Mutations in a minibinder designed against an enoyl-CoA hydratase/isomerase family protein

The target was an enoyl-CoA hydratase/isomerase family protein from Bacillaceae.

Target sequence: MSNVVLGEKQGDGSLLITINRPEKRNAINYEVMERLGDVLSDAESDETVKMLMLTGRVDAAFCSGGDLSEFHTLPTEKEAYKMLSKMGMVVNKLATFPKPTAAFLNGTAVGEGAEFAAACDYRIARENSRFGFIQGK

Starting binder sequence: MFNELEKKVIRKVIKIMLKNPKKIRKAKKKKNKKVLKEMYEIRRELKEELKKIAPDEYKVIEL

Structure prediction before any mutation:
């Protein structure tokens, strides 16, 4: 059993959402996409949730992008397209989320990680953190 | 687990955003000049408050 995305109400109206694959630099696989979508849906309908904060497990990057090992295991082009479409739907759900959102960039955000951070209303990062989704530097 | 500075920054960001949730929600739906100004003012408050509690440690990333 894996809790690759944590959703923790903070008691002040905020929901802290944590990508929790620190051993994989919080890379996004299919399970992260599914769980993040579920957490967002639950948060949208939950009247006690007034805003979201998205972050990564603190001992690792914010999110290092898509998990390439799972990409290479897809057996057909149709299945690869389905996975990419799911990613886009989750990013869009975050970008259009009807409550305030912030990304707390506990570390590097690149590739799809940068896309999730960019989808939030505000982004807070350490001064020396790396943020980029175009060339990764 | 967040350290004490990280917790302080997170709590401050949440407090600021929860002060103006309607303004943020409107900006996401309407992208007119007045609403974008309100989003900018909230971002400015975030920058100012982060300078106070965590100078040279945190920044607001602008897109």
């Amino acid at each position: 059993m894996s809790n690759v995305v944590l959703g923790e109400k903070q008691g002040d109206g905020s929901l802290l959402i944590t990508i929790n694959r620190p051993e994989k630099r919080n890379a996004i696989n299919y399970e992260v996409m599914e769980r993040l979508g579920d957490v967002l849906s639950d948060a949208e309908s939950d009247e006690t949730v007034k805003m979201l904060m998205l972050t990564g497990r603190v001992d690792a990057a914010f999110c290092s992008g898509g998990d390439l090992s799972e990409f290479h295991t897809l057996p057909t082009e149709k299945e690869a397209y389905k996975m990419l479409s799911k990613m886009g739907m989750v990013v869009n759900k975050l970008a259009t989320f009807p409550k305030p959102t912030a990304a707390f960039l506990n570390g590097t955000a690149v590739g799809e990680g940068a896309e999730f951070a960019a989808a939030c209303d505000y982004r807070i990062a350490r001064e020396n953190s790396r943020f980029g989704f175009i060339q990764g530097k | 687990m967040f350290n004490e500075l990280e917790k302080k920054v997170i709590r401050k960001v949440i407090k600021i955003m929860l002060k103006n949730p309607k303004k943020i929600r409107k900006a996401k739906k309407k992208k007119n000049k007045k609403v974008l100004k309100e989003m900018y003012e909230i971002r400015r408050e975030l920058k100012e408050e982060l300078k106070k509690i965590a100078p040279d440690e945190y920044k607001v990333i602008e897109l």

All structures and binding outcomes described here were predicted by computation, and none was measured.

1. The first step, K to P at position 31 of the binder, was predicted to strengthen binding. Neither residue at this loop position held a steady contact with the target, although binder P21 newly met target P100. Proline may have helped by stiffening the loop, but the contacts did not establish a cause. This variant became the baseline.

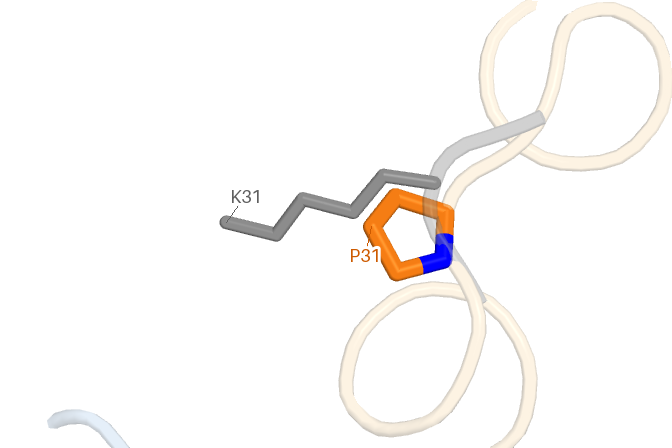
K to P at position 31, with the old side chain gray and the new one orange; target residues, blue in close-ups, were too distant to be drawn. These views use one predicted model apiece and draw its polar contacts as dashes; the description keeps to bonds found in a majority of the models.

2. Combining D to K at position 56 with Y to F at position 58 left computed binding about the same. Loop residue 56 only grazed target E127 with either charge. On the binder strand, F58 lay against target F104, A125 and R126 as tyrosine had, suggesting that the hydroxyl added little. The pair was not kept.

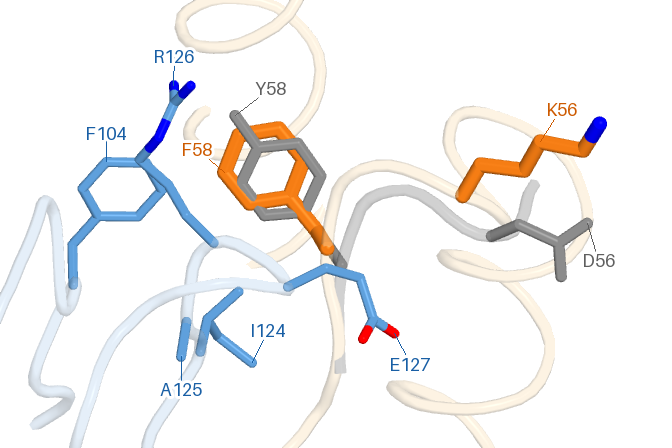
D to K at position 56 and Y to F at position 58, with target F104, R126 and E127.

3. E to M at position 57 was predicted to be tolerated, without improving on the baseline. This loop residue formed a backbone-to-backbone hydrogen bond with target E127, which needs no particular side chain and survived the mutation. Glutamate was retained.

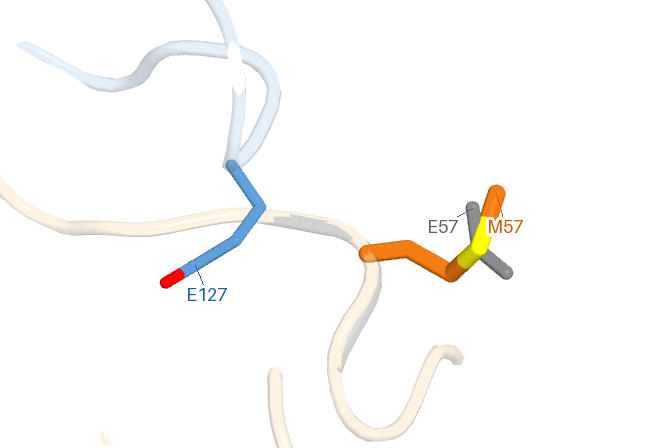
E to M at position 57, with target E127.

4. With P to E at position 21 and Y to F at position 58, the binder was predicted to bind more tightly. In the first helix, E21 kept proline's contact with target P100 and also reached K50, whose positive charge may suit a carboxylate. F58 stayed against target F104 and R126 but left A125. Among other shifts, binder L18 met target D12. Step 2 hinted that position 21 mattered more, but neither mutation was tested alone. Both entered the baseline.

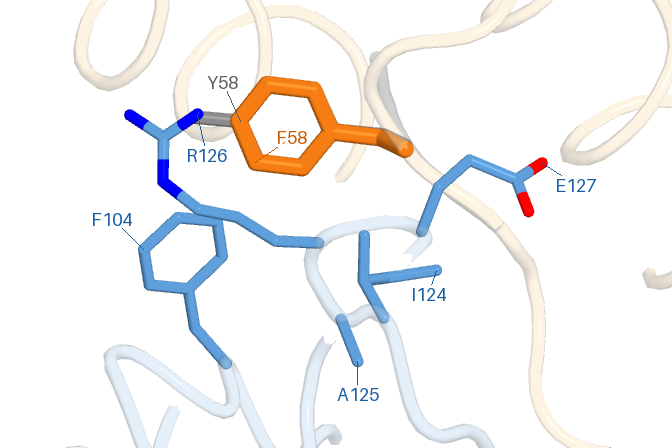
Y to F at position 58, with target F104, A125 and R126.

5. Computed binding hardly moved with V to I at position 60. Both branched hydrophobic residues rested on target I124 from the binder strand, and the neighbouring binder I61 made added contact with target R123. The extra carbon apparently offered little, and valine stayed.

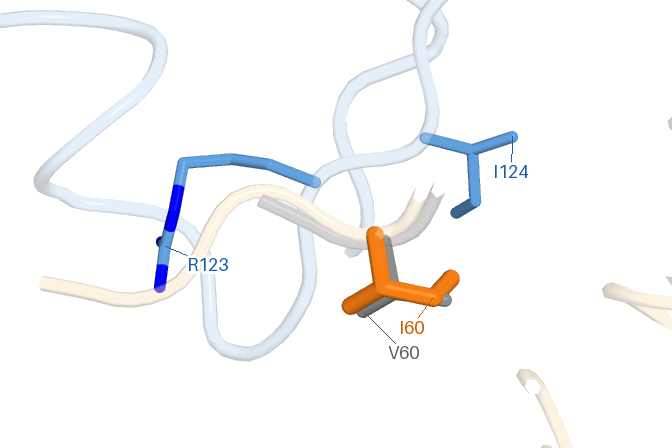
V to I at position 60, with target R123 and I124.

6. I to V at position 42 was predicted to be tolerated, with no gain. This residue in the second helix leaned against target Y122 before and after, so a slightly smaller nonpolar group seemed sufficient beside the ring. The baseline was unchanged.

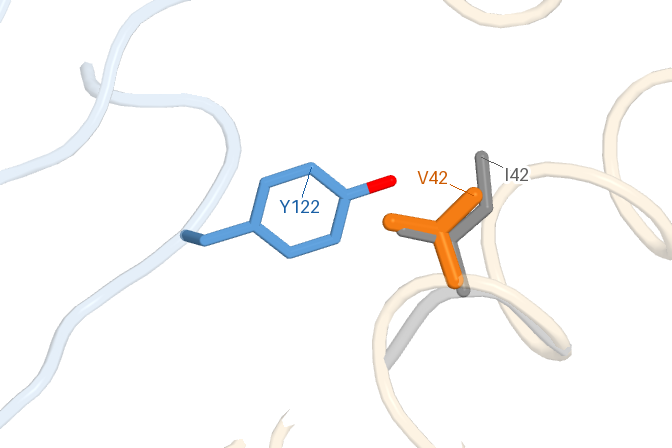
I to V at position 42, with target Y122.

7. I to Y at position 24 was predicted to weaken binding greatly. From the first helix, isoleucine had touched target P100 and Y122. Tyrosine kept P100, reached K99 and hydrogen-bonded to D121, but gave up Y122. Binder K28 also lost its hydrogen bond to the target K99 backbone, and binder M39 no longer nestled against target Y122. The bulky ring probably disturbed its neighbours more than a new hydrogen bond could repay. It was discarded.

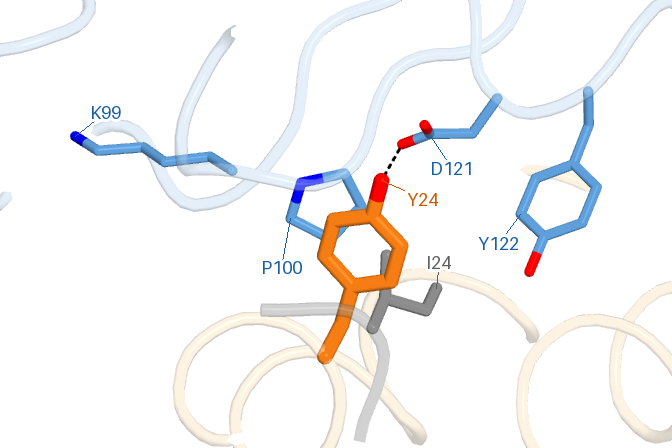
I to Y at position 24, with target K99, P100, D121 and Y122.

8. With I to S at position 42, computed binding went down. Serine replaced the nonpolar contact with target Y122 by a hydrogen bond, while the backbone of binder M39 lost its own bond to that tyrosine. Since valine had been tolerated, the position appeared to need some hydrophobic bulk, which a small polar group could not supply. Isoleucine remained.

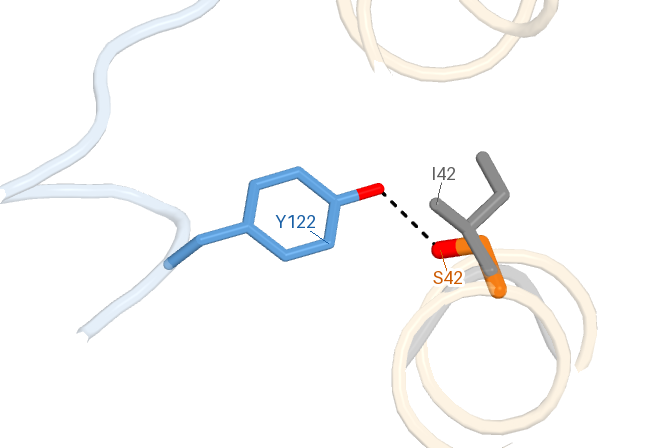
I to S at position 42, with target Y122.

9. K to R at position 59 made no appreciable difference to predicted binding. This strand residue preserved its backbone pairing with target A125 and its hydrogen bond to the E127 backbone. Arginine added a bond to the target S129 backbone but lost contact with R126, and it was not adopted.

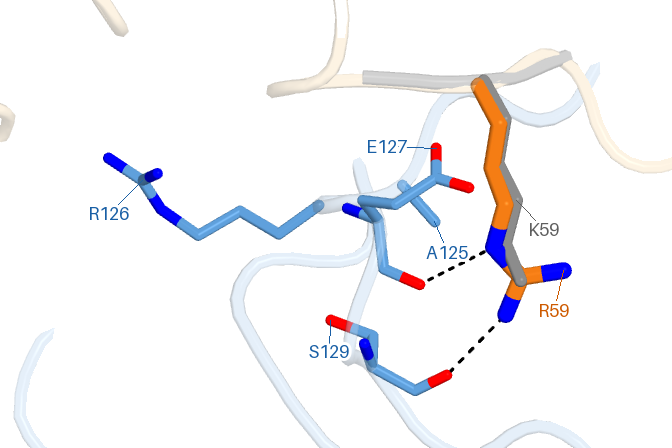
K to R at position 59, with target A125, R126, E127 and S129.

10. The variant with K to Y at position 59 was predicted to bind about as tightly as the baseline. Tyrosine lay along target A125, R126 and E127 as lysine had, without the hydrogen bond to E127. Backbone pairing with A125 persisted with lysine, arginine and tyrosine, and probably mattered more than the side chain. Lysine was kept.

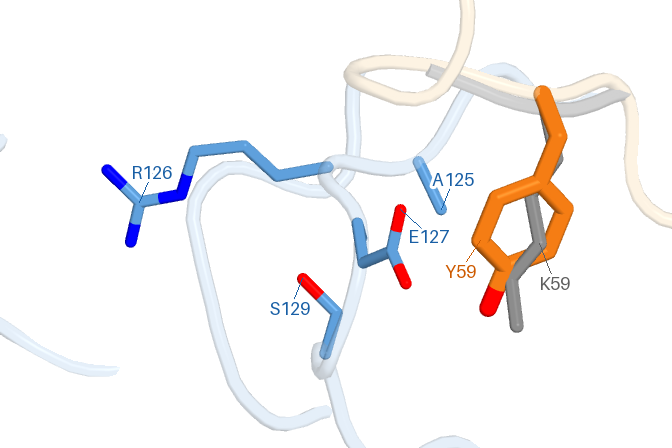
K to Y at position 59, with target A125, R126, E127 and S129.

11. E to M at position 57, repeated on the current baseline, again left computed binding level. Here glutamate had a salt bridge to target R126, which methionine removed while keeping the backbone bond to E127. That bridge seemed dispensable, perhaps because binder E6 also paired with target R126. The mutation was not carried forward.

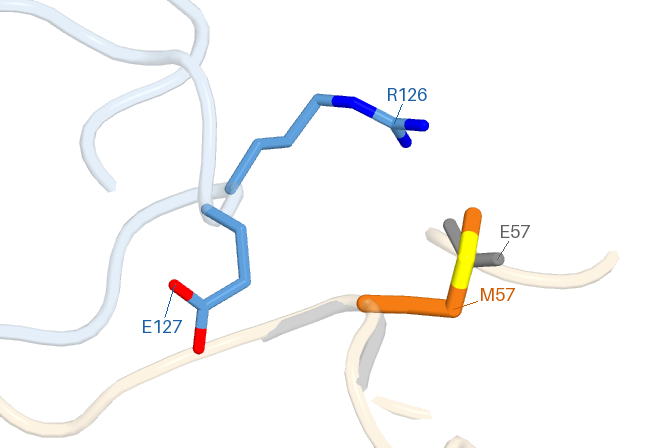
E to M at position 57, with target R126 and E127.

12. F to L at position 58 was predicted to be neutral. Leucine contacted target F104 and R126 just as phenylalanine had, implying that this strand position could be filled by a hydrophobic side chain without an aromatic ring. The baseline retained F58.

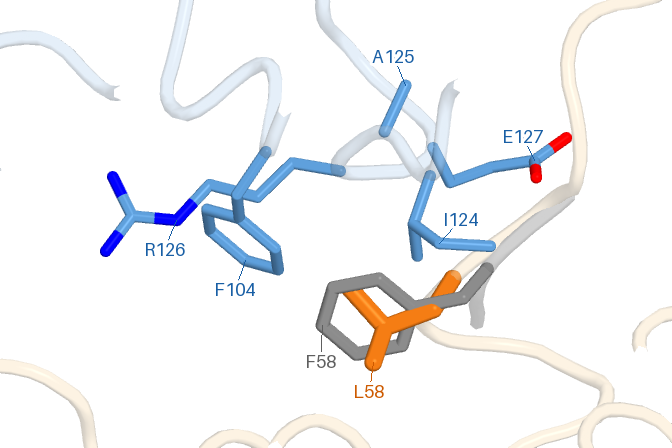
F to L at position 58, with target F104, I124 and R126.

13. After E to R at position 21, computed binding was essentially unchanged. Arginine still touched target K50 and P100, despite bringing a positive charge near the lysine, and binder R25 gained a hydrogen bond to the target P98 backbone. Tolerance of this reversal argued against charge attraction as the main explanation for step 4. Glutamate stayed.

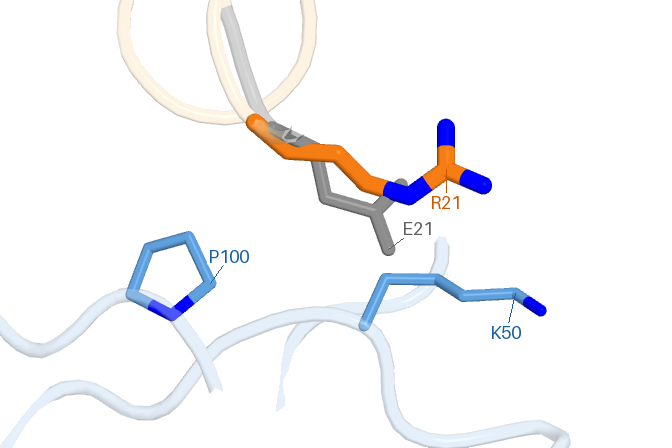
E to R at position 21, with target K50 and P100.

14. R to D at position 25 and D to H at position 56 were together predicted to be tolerated, without benefit. In the first helix, R25 had lain against the similarly charged target K99, whereas the shorter aspartate only brushed P98, K99 and P100. Relief of repulsion may have offset the reduced contact. Residue 56 remained at the fringe of target E127. Neither mutation was kept.

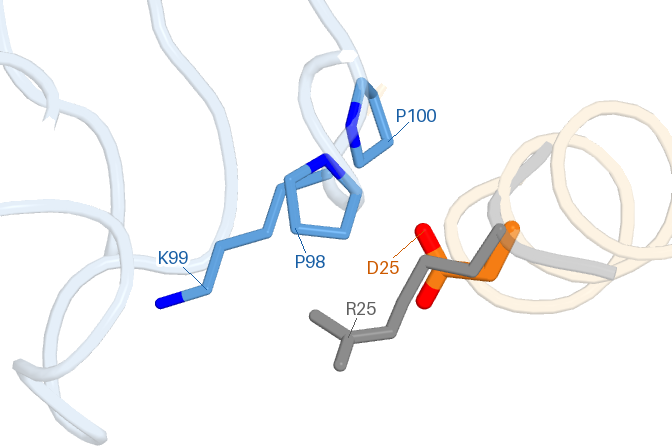
R to D at position 25, with target P98, K99 and P100.

15. V to T at position 13, combined with L to G at position 46, was predicted to be severely damaging. In the first helix, V13 had touched target M53 and I124, but threonine kept only M53. In the second, L46 had rested against target Y122, which glycine scarcely reached. Both mutations removed nonpolar surface, and glycine may also have loosened the helix. Their contributions could not be separated, and the pair was rejected.

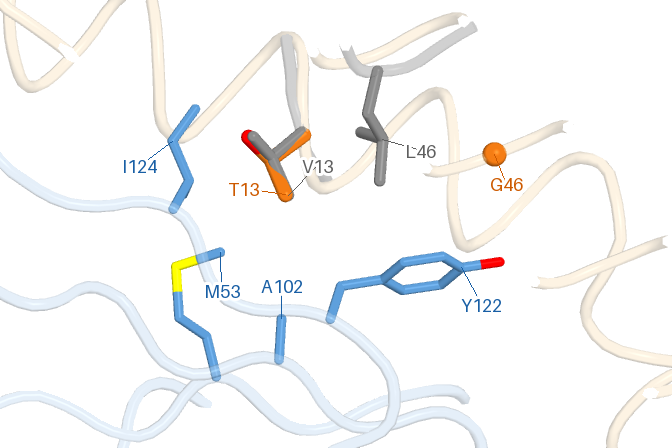
V to T at position 13 and L to G at position 46, with target M53, A102, Y122 and I124.

16. With R to K at position 43 and I to V at position 61, predicted binding stayed near the baseline. Lysine maintained arginine's contact from the second helix to target Y122. In the terminal loop, valine kept the backbone bond to target R123 and the contact with A125, while trading contact with F131 for R123. These conservative mutations were not adopted.

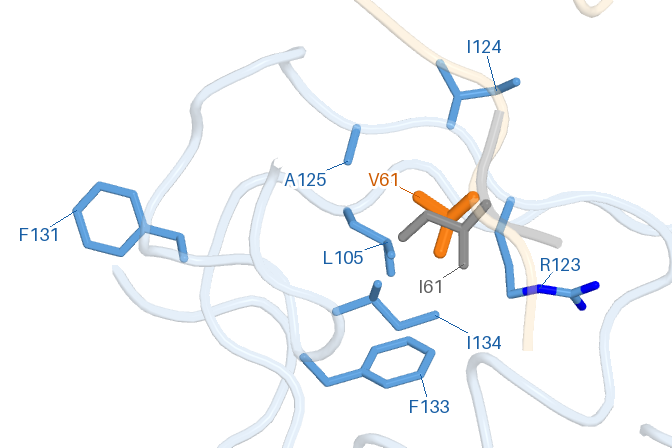
I to V at position 61, with target R123, A125 and F131.

17. V to K at position 13 sent computed binding sharply down. Lysine retained valine's contacts with target M53 and I124, extended to A102 and Y122, and hydrogen-bonded to the A103 backbone, while binder I10 lost contact with target M53. The likely cost was placing a long, charged side chain in a hydrophobic patch, for which the added contacts did not compensate. Valine was retained.

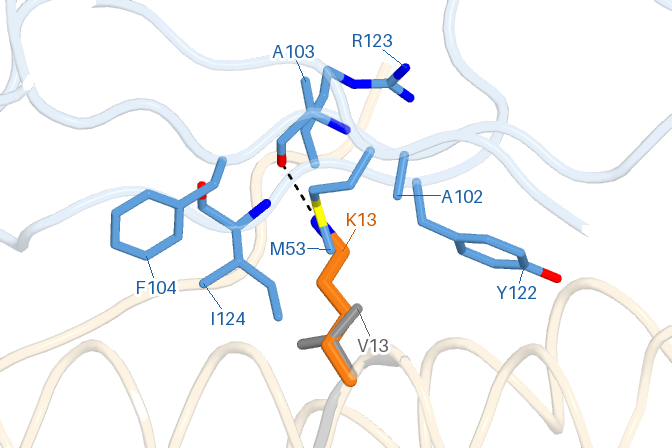
V to K at position 13, with target M53, A102, A103, Y122 and I124.

The best design was the baseline established in step 4, carrying P to E at position 21, K to P at position 31 and Y to F at position 58. It was predicted to bind far more tightly than the starting binder, and its interface was modelled with confidence.

Final binder sequence: MFNELEKKVIRKVIKIMLKNEKKIRKAKKKPNKKVLKEMYEIRRELKEELKKIAPDEFKVIEL

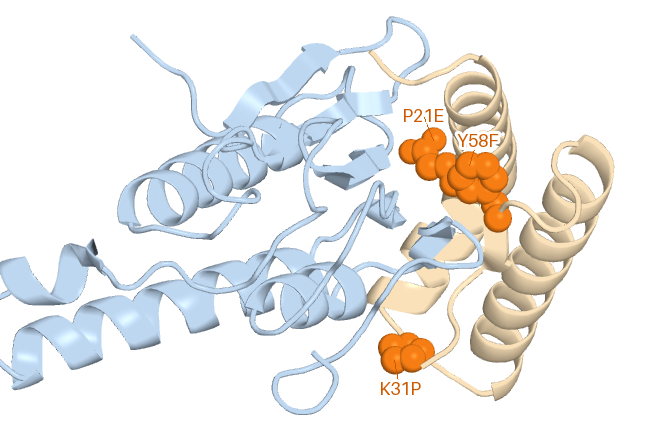
The final complex, with the target pale blue, the binder pale orange and the side chains that differ from the start as orange spheres.

Overall, the predictions favored a binder that covered the target's hydrophobic surface at M51, M53, P100, F104, Y122 and I124 with well-fitting nonpolar side chains. Binder F2, I10, I14, M17, L18 and L50 contributed to this cover but were never varied. Among the tested positions, the predictions favored a compact hydrophobic residue at 13, isoleucine over tyrosine at 24, and isoleucine or valine at 42. Leucine at 46 probably belonged with these, although it was changed only together with position 13. Position 58 accepted phenylalanine or leucine against target F104.

Around this core, the favored design paired the backbones of binder residues 57, 59 and 61 with target E127, A125 and R123. It also had salt bridges from binder E6 and K28, both untested, to target R126 and D121. Proline was preferred to lysine at binder position 31, outside the interface, while positions 21, 25, 43, 56, 57, 59, 60 and 61 tolerated the replacements tried in the final baseline. The predictions disfavored a charged residue at 13, a bulky ring at 24 and the loss of hydrophobic contact around target Y122 and I124, even where a new hydrogen bond formed in exchange.